# Reading a minibinder interface on a dehydratase

The binder covers a mixed surface on a dehydratase from Pseudomonadota: an exposed strand edge, a largely hydrophobic helix face and neighboring proline-rich loops.

Target sequence: MRFTIPPDHPCLPGHFPGHPVVPGVVVLEQVMTAIASADAVPAPWRLPQVKFLAPLLPGQEAEVRIEGAAPRWRFEVRHADAVLARGEIRSAAA

Starting 89-residue binder: QSRKRFYRLMRRYLELLLRASEQAGEDEDVELIFDENGEPIDAVPAGKGEDSIQKDFAEEFFGDSDFLDPSVRKKARKKIKAYDELLNQ

Folding the sequences together gives this model.
């Protein structure tokens, strides 16, 4: 799954002046939407962990990779060969 | 429009994390819960986490260390009010 944040996205004004960077919470929102759209994880799900490792710039294509099976999945967000974010997803039901 | 959806979601993330940080113990972590559309619907205490989602979100929203810091919580409440104003225009 892939996404790109356009330069006119409302998350960018003020984040940060002269240095537009996609906020990590926006990256996460894109990941959660991609997981839902692909029906990759049964809802509801829990996000016990996320780490934001490197910034995503507007116009950079990001790739969402998800691995695992119930009750635990892991995801990574990548641009080229760099990991920008990673996290763990768990089933809400045990 | 998509701009208002974005503001609503950002406000929702902040509100859930702030409320959870005020309810959790000092060493207690937080988990977000998502619905079938990938939207956050709850934040619950996790007990003992190795990494703090609250800390990572505080750093991403404000460049600060975590929501346990009163100054970060004050900034979060101010940001929620700012999103409310944008949503009511």
């Amino acid at each position: 799954m892939r996404f790109t944040i356009p330069p006119d996205h409302p998350c960018l004004p003020g984040h940060f002046p002269g240095h537009p960077v996609v906020p990590g919470v926006v990256v996460l929102e894109q990941v959660m939407t991609a997981i839902a759209s692909a029906d990759a994880v049964p809802a509801p799900w829990r996000l016990p962990q996320v780490k934001f490792l490197a910034p995503l710039l507007p116009g950079q294509e990001a790739e969402v990779r998800i691995e695992g099976a119930a009750p635990r999945w892991r995801f990574e967000v990548r641009h080229a060969d760099a990991v920008l974010a990673r996290g763990e997803i768990r089933s809400a039901a045990a | 429009q998509s701009r208002k959806r974005f503001y609503r979601l950002m406000r929702r993330y902040l509100e859930l994390l702030l409320r959870a940080s005020e309810q959790a113990g000092e060493d207690e972590d937080v988990e977000l819960i998502f619905d079938e559309n990938g939207e956050p619907i709850d934040a619950v205490p996790a007990g003992k986490g190795e990494d703090s989602i609250q800390k990572d979100f505080a750093e991403e929203f404000f460049g600060d260390s975590d929501f346990l810091d009163p100054s970060v919580r004050k900034k979060a409440r101010k940001k929620i009010k700012a999103y409310d104003e944008l949503l009511n225009q």

All structures are computed, and every binding outcome is a prediction drawn from them, not a measurement. Each trial makes swaps in the template, the best binder so far, and is compared with it.

## The strand edge and helix face

Q: Is predicted binding worse or better with Asp35Val + Asp51Tyr?

A: Much worse, most likely. Binder loop residue Asp51 hydrogen-bonds to target Gln49 and forms a salt bridge with target Lys51, while Asp35 hardly reaches the target. Tyrosine cannot form that bridge, but the variant has no reliable pose, so the cause is uncertain.

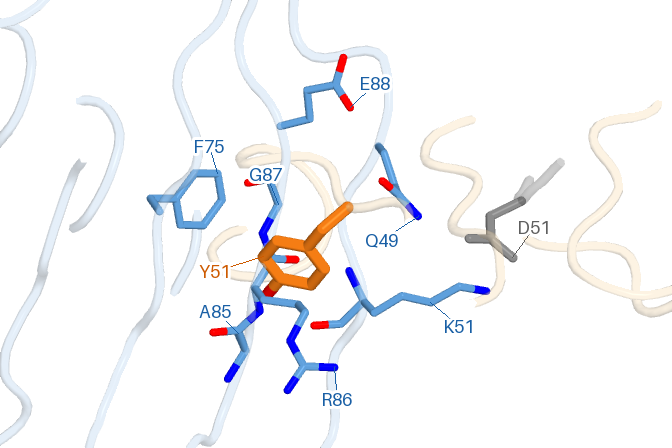
Asp51Tyr overlaid on the earlier pose near target Gln49 and Lys51, with the old side chain gray, the new orange and target residues blue. In every panel, a dashed line is a polar contact in that particular model; some don't hold up in repeat predictions, and the text doesn't count them.

Q: Is Tyr13Phe + Phe57Ile predicted to bind more tightly than the template?

A: No, less tightly. The binder's helical Tyr13 and Phe57 both rest on target Val25, and Phe57 also meets target Leu28. The replacements are hydrophobic too, and without a dependable pose the loss goes unexplained.

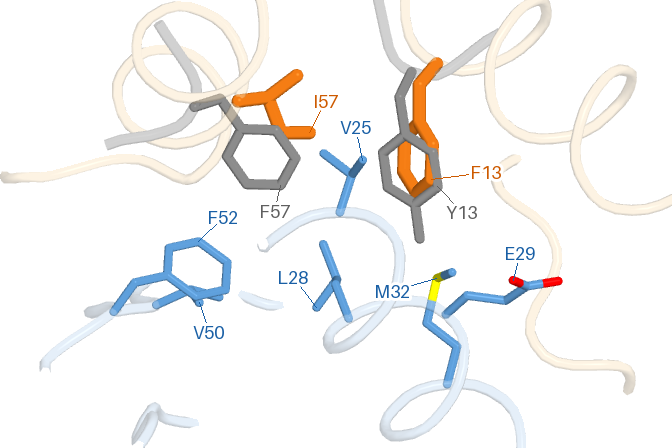
Tyr13Phe + Phe57Ile near target Val25 and Leu28.

Q: True or false: Tyr7Trp + Leu32Glu is predicted to cost binding.

A: True, a great deal. Binder Tyr7 only grazes the target, but Leu32 pairs its backbone with target Leu47 and lies against that side chain. Glutamate may be unwelcome on this greasy strand edge, though no trustworthy pose emerges.

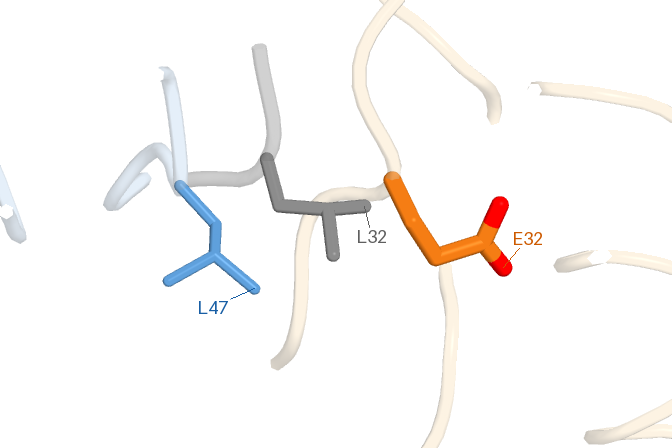
Leu32Glu beside target Leu47.

## The binder's loops and second helix

Q: Is predicted binding worse or better with Gly38His?

A: Most likely neither. Glycine in this binder loop scarcely meets the target, whereas histidine reaches target Met32 and Thr33. Other contacts come and go, and the template stays.

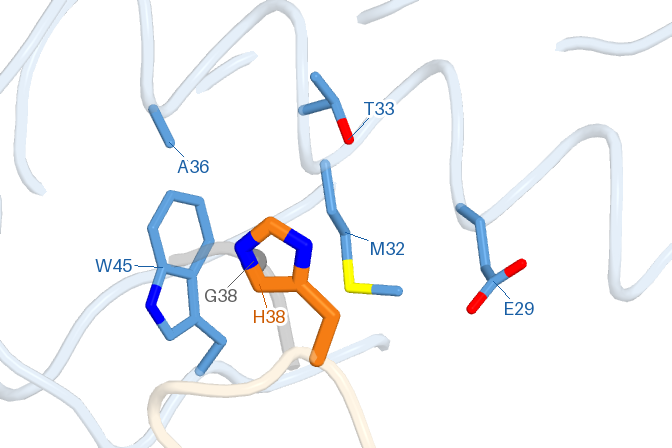
Gly38His near target Met32 and Thr33.

Q: Is Asp56His predicted to bind more tightly?

A: No, about as tightly. Histidine keeps the contact with target Phe52 but gives up the salt bridge to target Lys51, suggesting that this bridge is dispensable. The template stays.

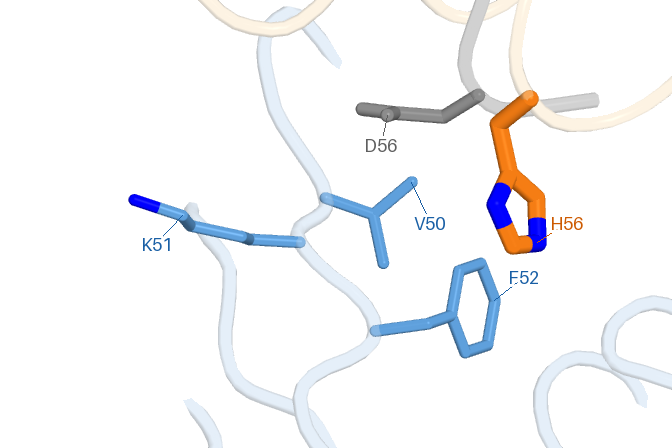
Asp56His near target Lys51 and Phe52.

Q: True or false: Asp51Glu + Asp56Ala is predicted to cost binding.

A: False; it gains binding and becomes the template. The longer Glu51 forms its salt bridge with target Arg86 instead of target Lys51, and Ala56 settles against target Val50. Binder Ile53 adds contacts with target Pro48 and Gln49. A small nonpolar side chain plausibly suits valine, but either swap could be responsible.

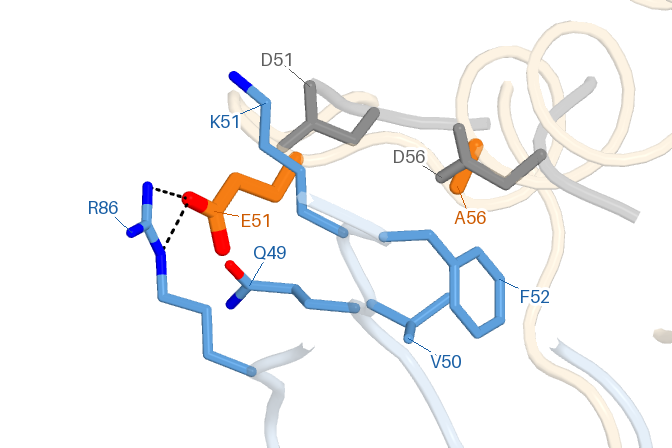
Asp51Glu + Asp56Ala near target Val50, Lys51 and Arg86.

Q: On this template, is predicted binding worse or better with Gly38His?

A: Better, most likely, and the swap is kept. Histidine again reaches target Met32 and Thr33, adding surface that glycine lacks. These contacts match the earlier trial's, so they do not explain why the gain appears only now.

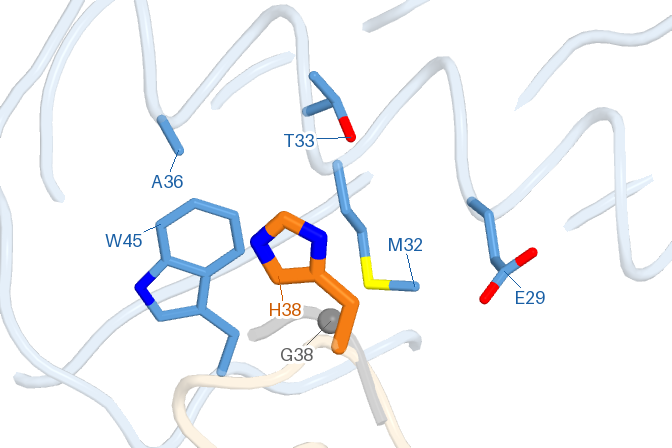
Gly38His beside target Met32 and Thr33.

## The binder's helices and the target's loops

Q: Is Arg3Pro + Leu9Phe + Leu32Gly + Glu60Gln predicted to bind more tightly?

A: No, far less tightly, with no reliable pose. In the template, binder Arg3 touches target Pro10 and Pro13, Leu9 meets target Val25, and Glu60 hydrogen-bonds to the backbone of target Gly24. Proline can disturb a helix, and glycine removes the side chain facing target Leu47, but blame cannot be assigned.

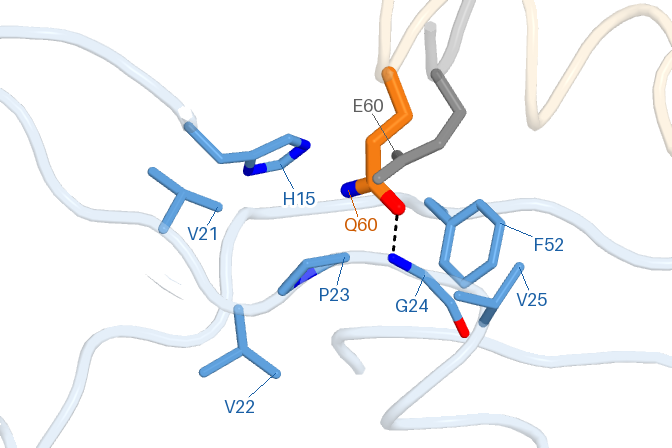
Glu60Gln near target His15, Gly24 and Phe52.

Q: True or false: Tyr13Thr + Glu51Lys + Ser52Ala + Phe61Trp is predicted to cost binding.

A: False; it gains binding, and all these swaps carry forward. Binder Trp61 lies against target His15 and Phe16 instead of target Val25, and Ala52 meets target Gln49. Binder Thr13 only brushes target Val25, and the binder's new Lys51 has no steady partner. The new contacts may outweigh the lost salt bridge.

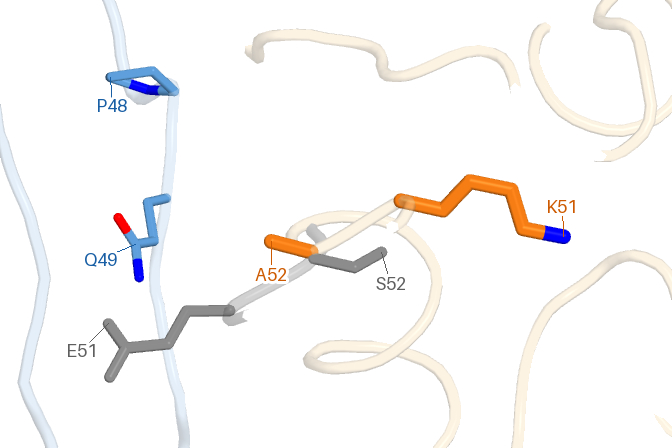
Glu51Lys + Ser52Ala near target Pro48 and Gln49, with the old binder overlaid on the new pose.

Q: Is predicted binding worse or better with Phe6Ala + Lys79Arg?

A: Worse, most likely. Binder Phe6 spans target His9, Pro10, Cys11 and Val26, of which alanine reaches only Cys11. Arg79, in the binder's third helix, touches target Phe16 just as lysine does, so the missing ring is the likelier cause.

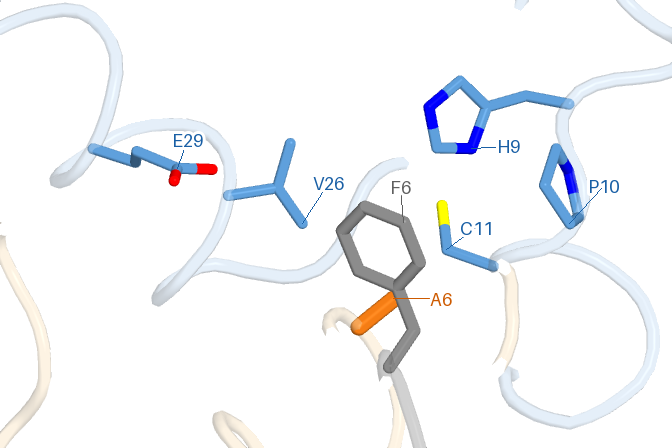
Phe6Ala near target His9, Pro10, Cys11 and Val26.

Q: Is Trp61Phe + Lys79Arg predicted to bind more tightly?

A: Yes, more tightly, making this the template. Binder Phe61 keeps tryptophan's contacts with target His15 and Phe16, and Arg79 stays against target Phe16. Binder Thr13 and Phe57 gain contact with target Val25. The smaller ring may let the helices seat better, though neither swap is tested alone.

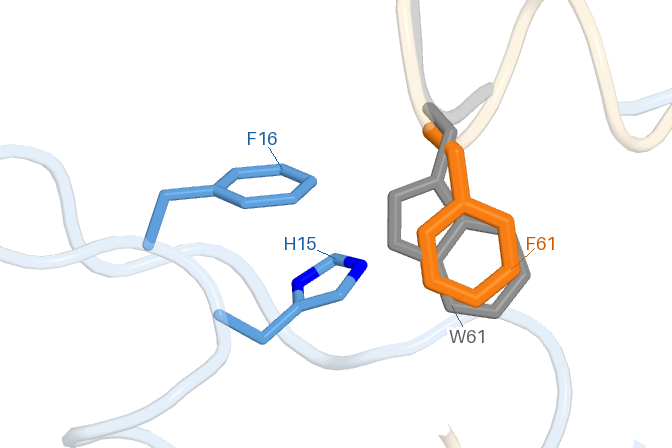
Trp61Phe beside target His15 and Phe16.

## The binder's strand and flanking helices

Q: True or false: Ile33Lys + Phe34Leu + Ala56Gly + Phe57Tyr is predicted to cost binding.

A: True, a great deal. On the binder's strand, Lys33 loses isoleucine's contact with target Arg46, perhaps through charge repulsion, and Leu34 no longer reaches target Leu47. Gly56 barely meets target Val50 and Phe52, while Tyr57 trades target Val25 for Val50. Several losses in hydrophobic packing may add up.

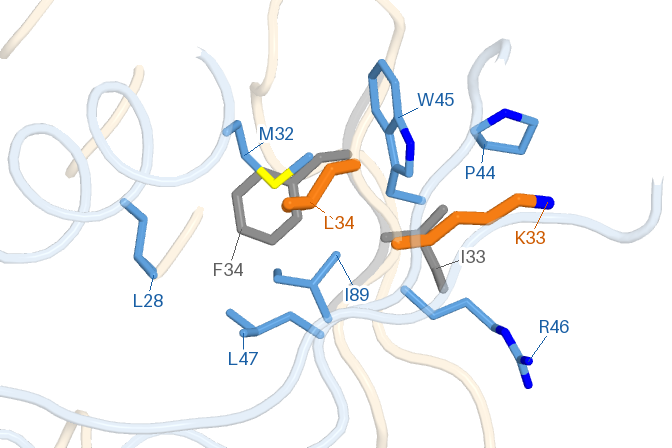
Ile33Lys + Phe34Leu near target Met32, Arg46 and Leu47.

Q: Is predicted binding worse or better with Phe34Val + Glu36Ala?

A: Worse, most likely. Binder Val34 keeps the contacts with target Met32 and Leu47 and the backbone bond to target Trp45, while binder position 36 stays peripheral. Valine may fill the space less well, and binder His38 loses its hydrogen bond to target Thr33.

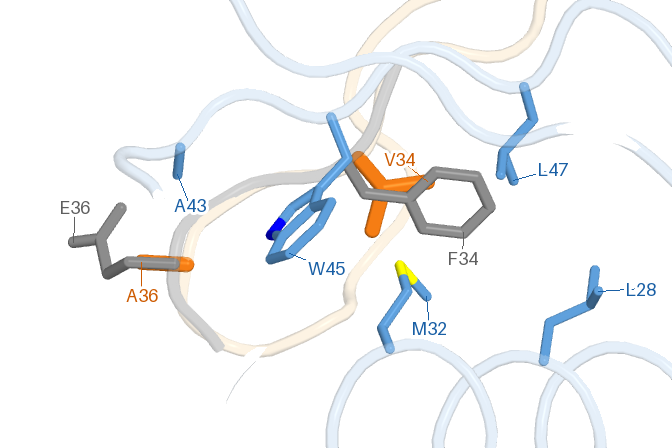
Phe34Val + Glu36Ala near target Met32, Ala43, Trp45 and Leu47.

Q: Is Ser2Gly + Phe6Tyr + Phe34Gly + Phe57Tyr predicted to bind more tightly?

A: No, less tightly. Binder Tyr6 keeps phenylalanine's partners, but Gly2 largely lets go of target Pro10 and Tyr57 leaves target Val25. Gly34 retains only its backbone bond to target Trp45, which suggests that strand pairing cannot replace side-chain packing.

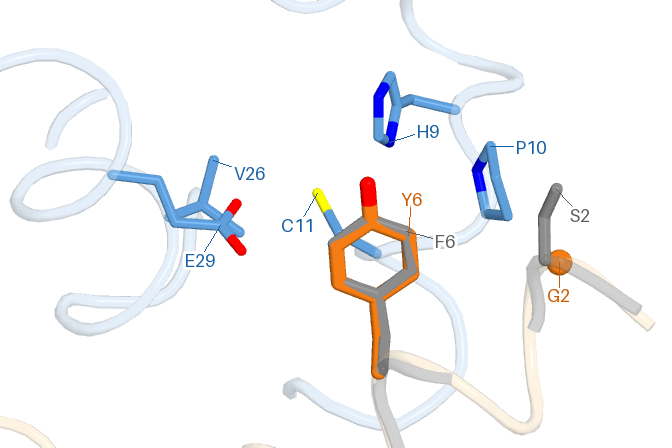
Ser2Gly + Phe6Tyr near target His9, Pro10 and Cys11.

Q: True or false: Arg3Lys + Leu9Ile + Glu31Asp + Phe34Tyr is predicted to cost binding.

A: True, a great deal. Binder Lys3 loses target Pro13, and the shorter Asp31 loses target Leu47 while keeping the salt bridge to target Arg46. Ile9 and Tyr34 keep their predecessors' partners. Tyrosine's hydroxyl may sit poorly among nonpolar neighbors, but the contacts hardly explain so large a drop.

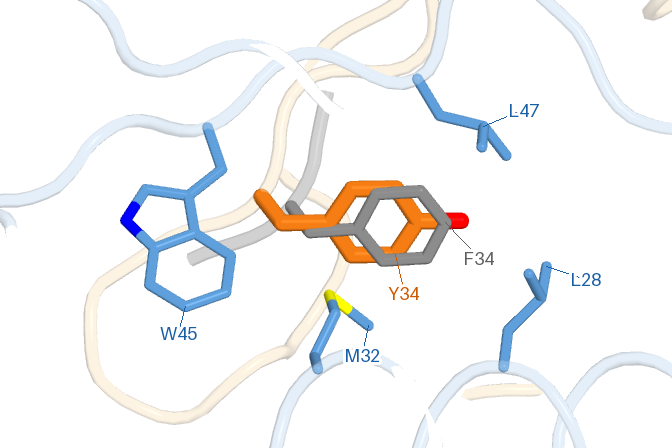
Phe34Tyr near target Leu28, Met32, Trp45 and Leu47.

## Around the target's His15 and Gly24

Q: Is predicted binding worse or better with Glu60Ser + Phe61Leu?

A: Much worse, most likely. Binder Glu60 hydrogen-bonds to target His15 and the backbone of target Gly24, and the short serine reaches neither. Leu61 only skims target His15 and Phe16, where the aromatic ring makes firm contact. Both losses probably matter.

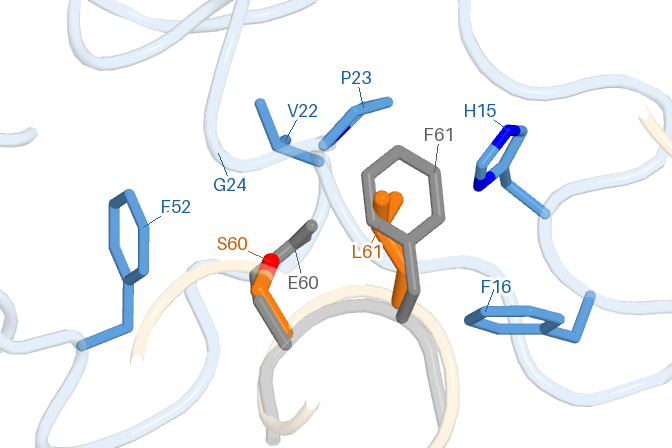
Glu60Ser + Phe61Leu near target His15, Phe16 and Gly24.

Q: Is Phe6Asp + Glu60Leu predicted to bind more tightly?

A: No, far less tightly. Binder Asp6 hydrogen-bonds to target His9 but abandons the ring's broad packing. Leu60 still touches target Gly24 and Phe52 but cannot make glutamate's hydrogen bonds. Each position seems to receive the chemistry that suits the other.

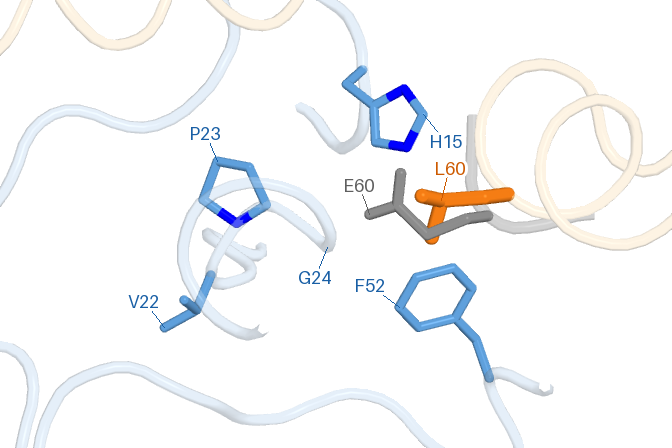
Glu60Leu near target His15, Gly24 and Phe52.

## What the target wants

The best design comes from the Trp61Phe + Lys79Arg trial and is predicted to bind far better than the start. Its net swaps are Tyr13Thr + Gly38His + Asp51Lys + Ser52Ala + Asp56Ala + Lys79Arg.

Final binder: QSRKRFYRLMRRTLELLLRASEQAGEDEDVELIFDENHEPIDAVPAGKGEKAIQKAFAEEFFGDSDFLDPSVRKKARKRIKAYDELLNQ

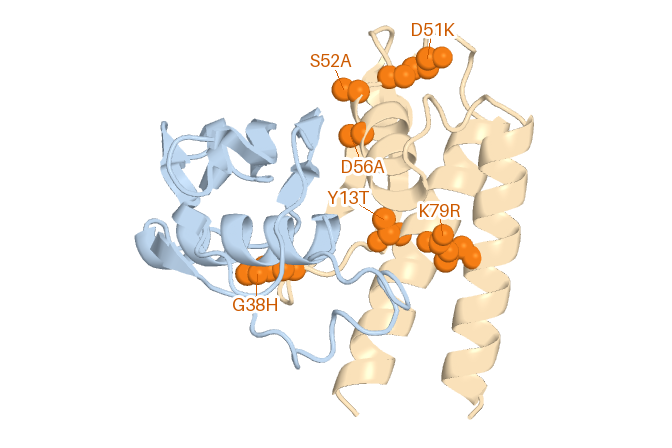
The final complex, with the target pale blue, the binder pale orange and side chains that differ from the start as orange spheres.

The predictions favor a binder strand that pairs with target Trp45 and Leu47, with hydrophobic Leu32, Ile33 and Phe34 and with Glu31 reaching target Arg46. On the binder's helices they favor aromatic rings: Phe6 against target Pro10 and Val26, Phe57 against target Val25 and Phe52, and Phe61 against target His15 and Phe16. Binder Glu60 supplies a long hydrogen-bond acceptor for target His15 and Gly24, small Ala56 fits beside target Val50, and His38 can add contact at target Met32 and Thr33. Salt bridges to target Lys51 appear unnecessary.

The predictions disfavor shrinking the binder's rings at 6, 34 or 61 below phenylalanine, placing acids at 6 or 32, and replacing Glu60. These cautions come from combined swaps, so each position's share remains an inference.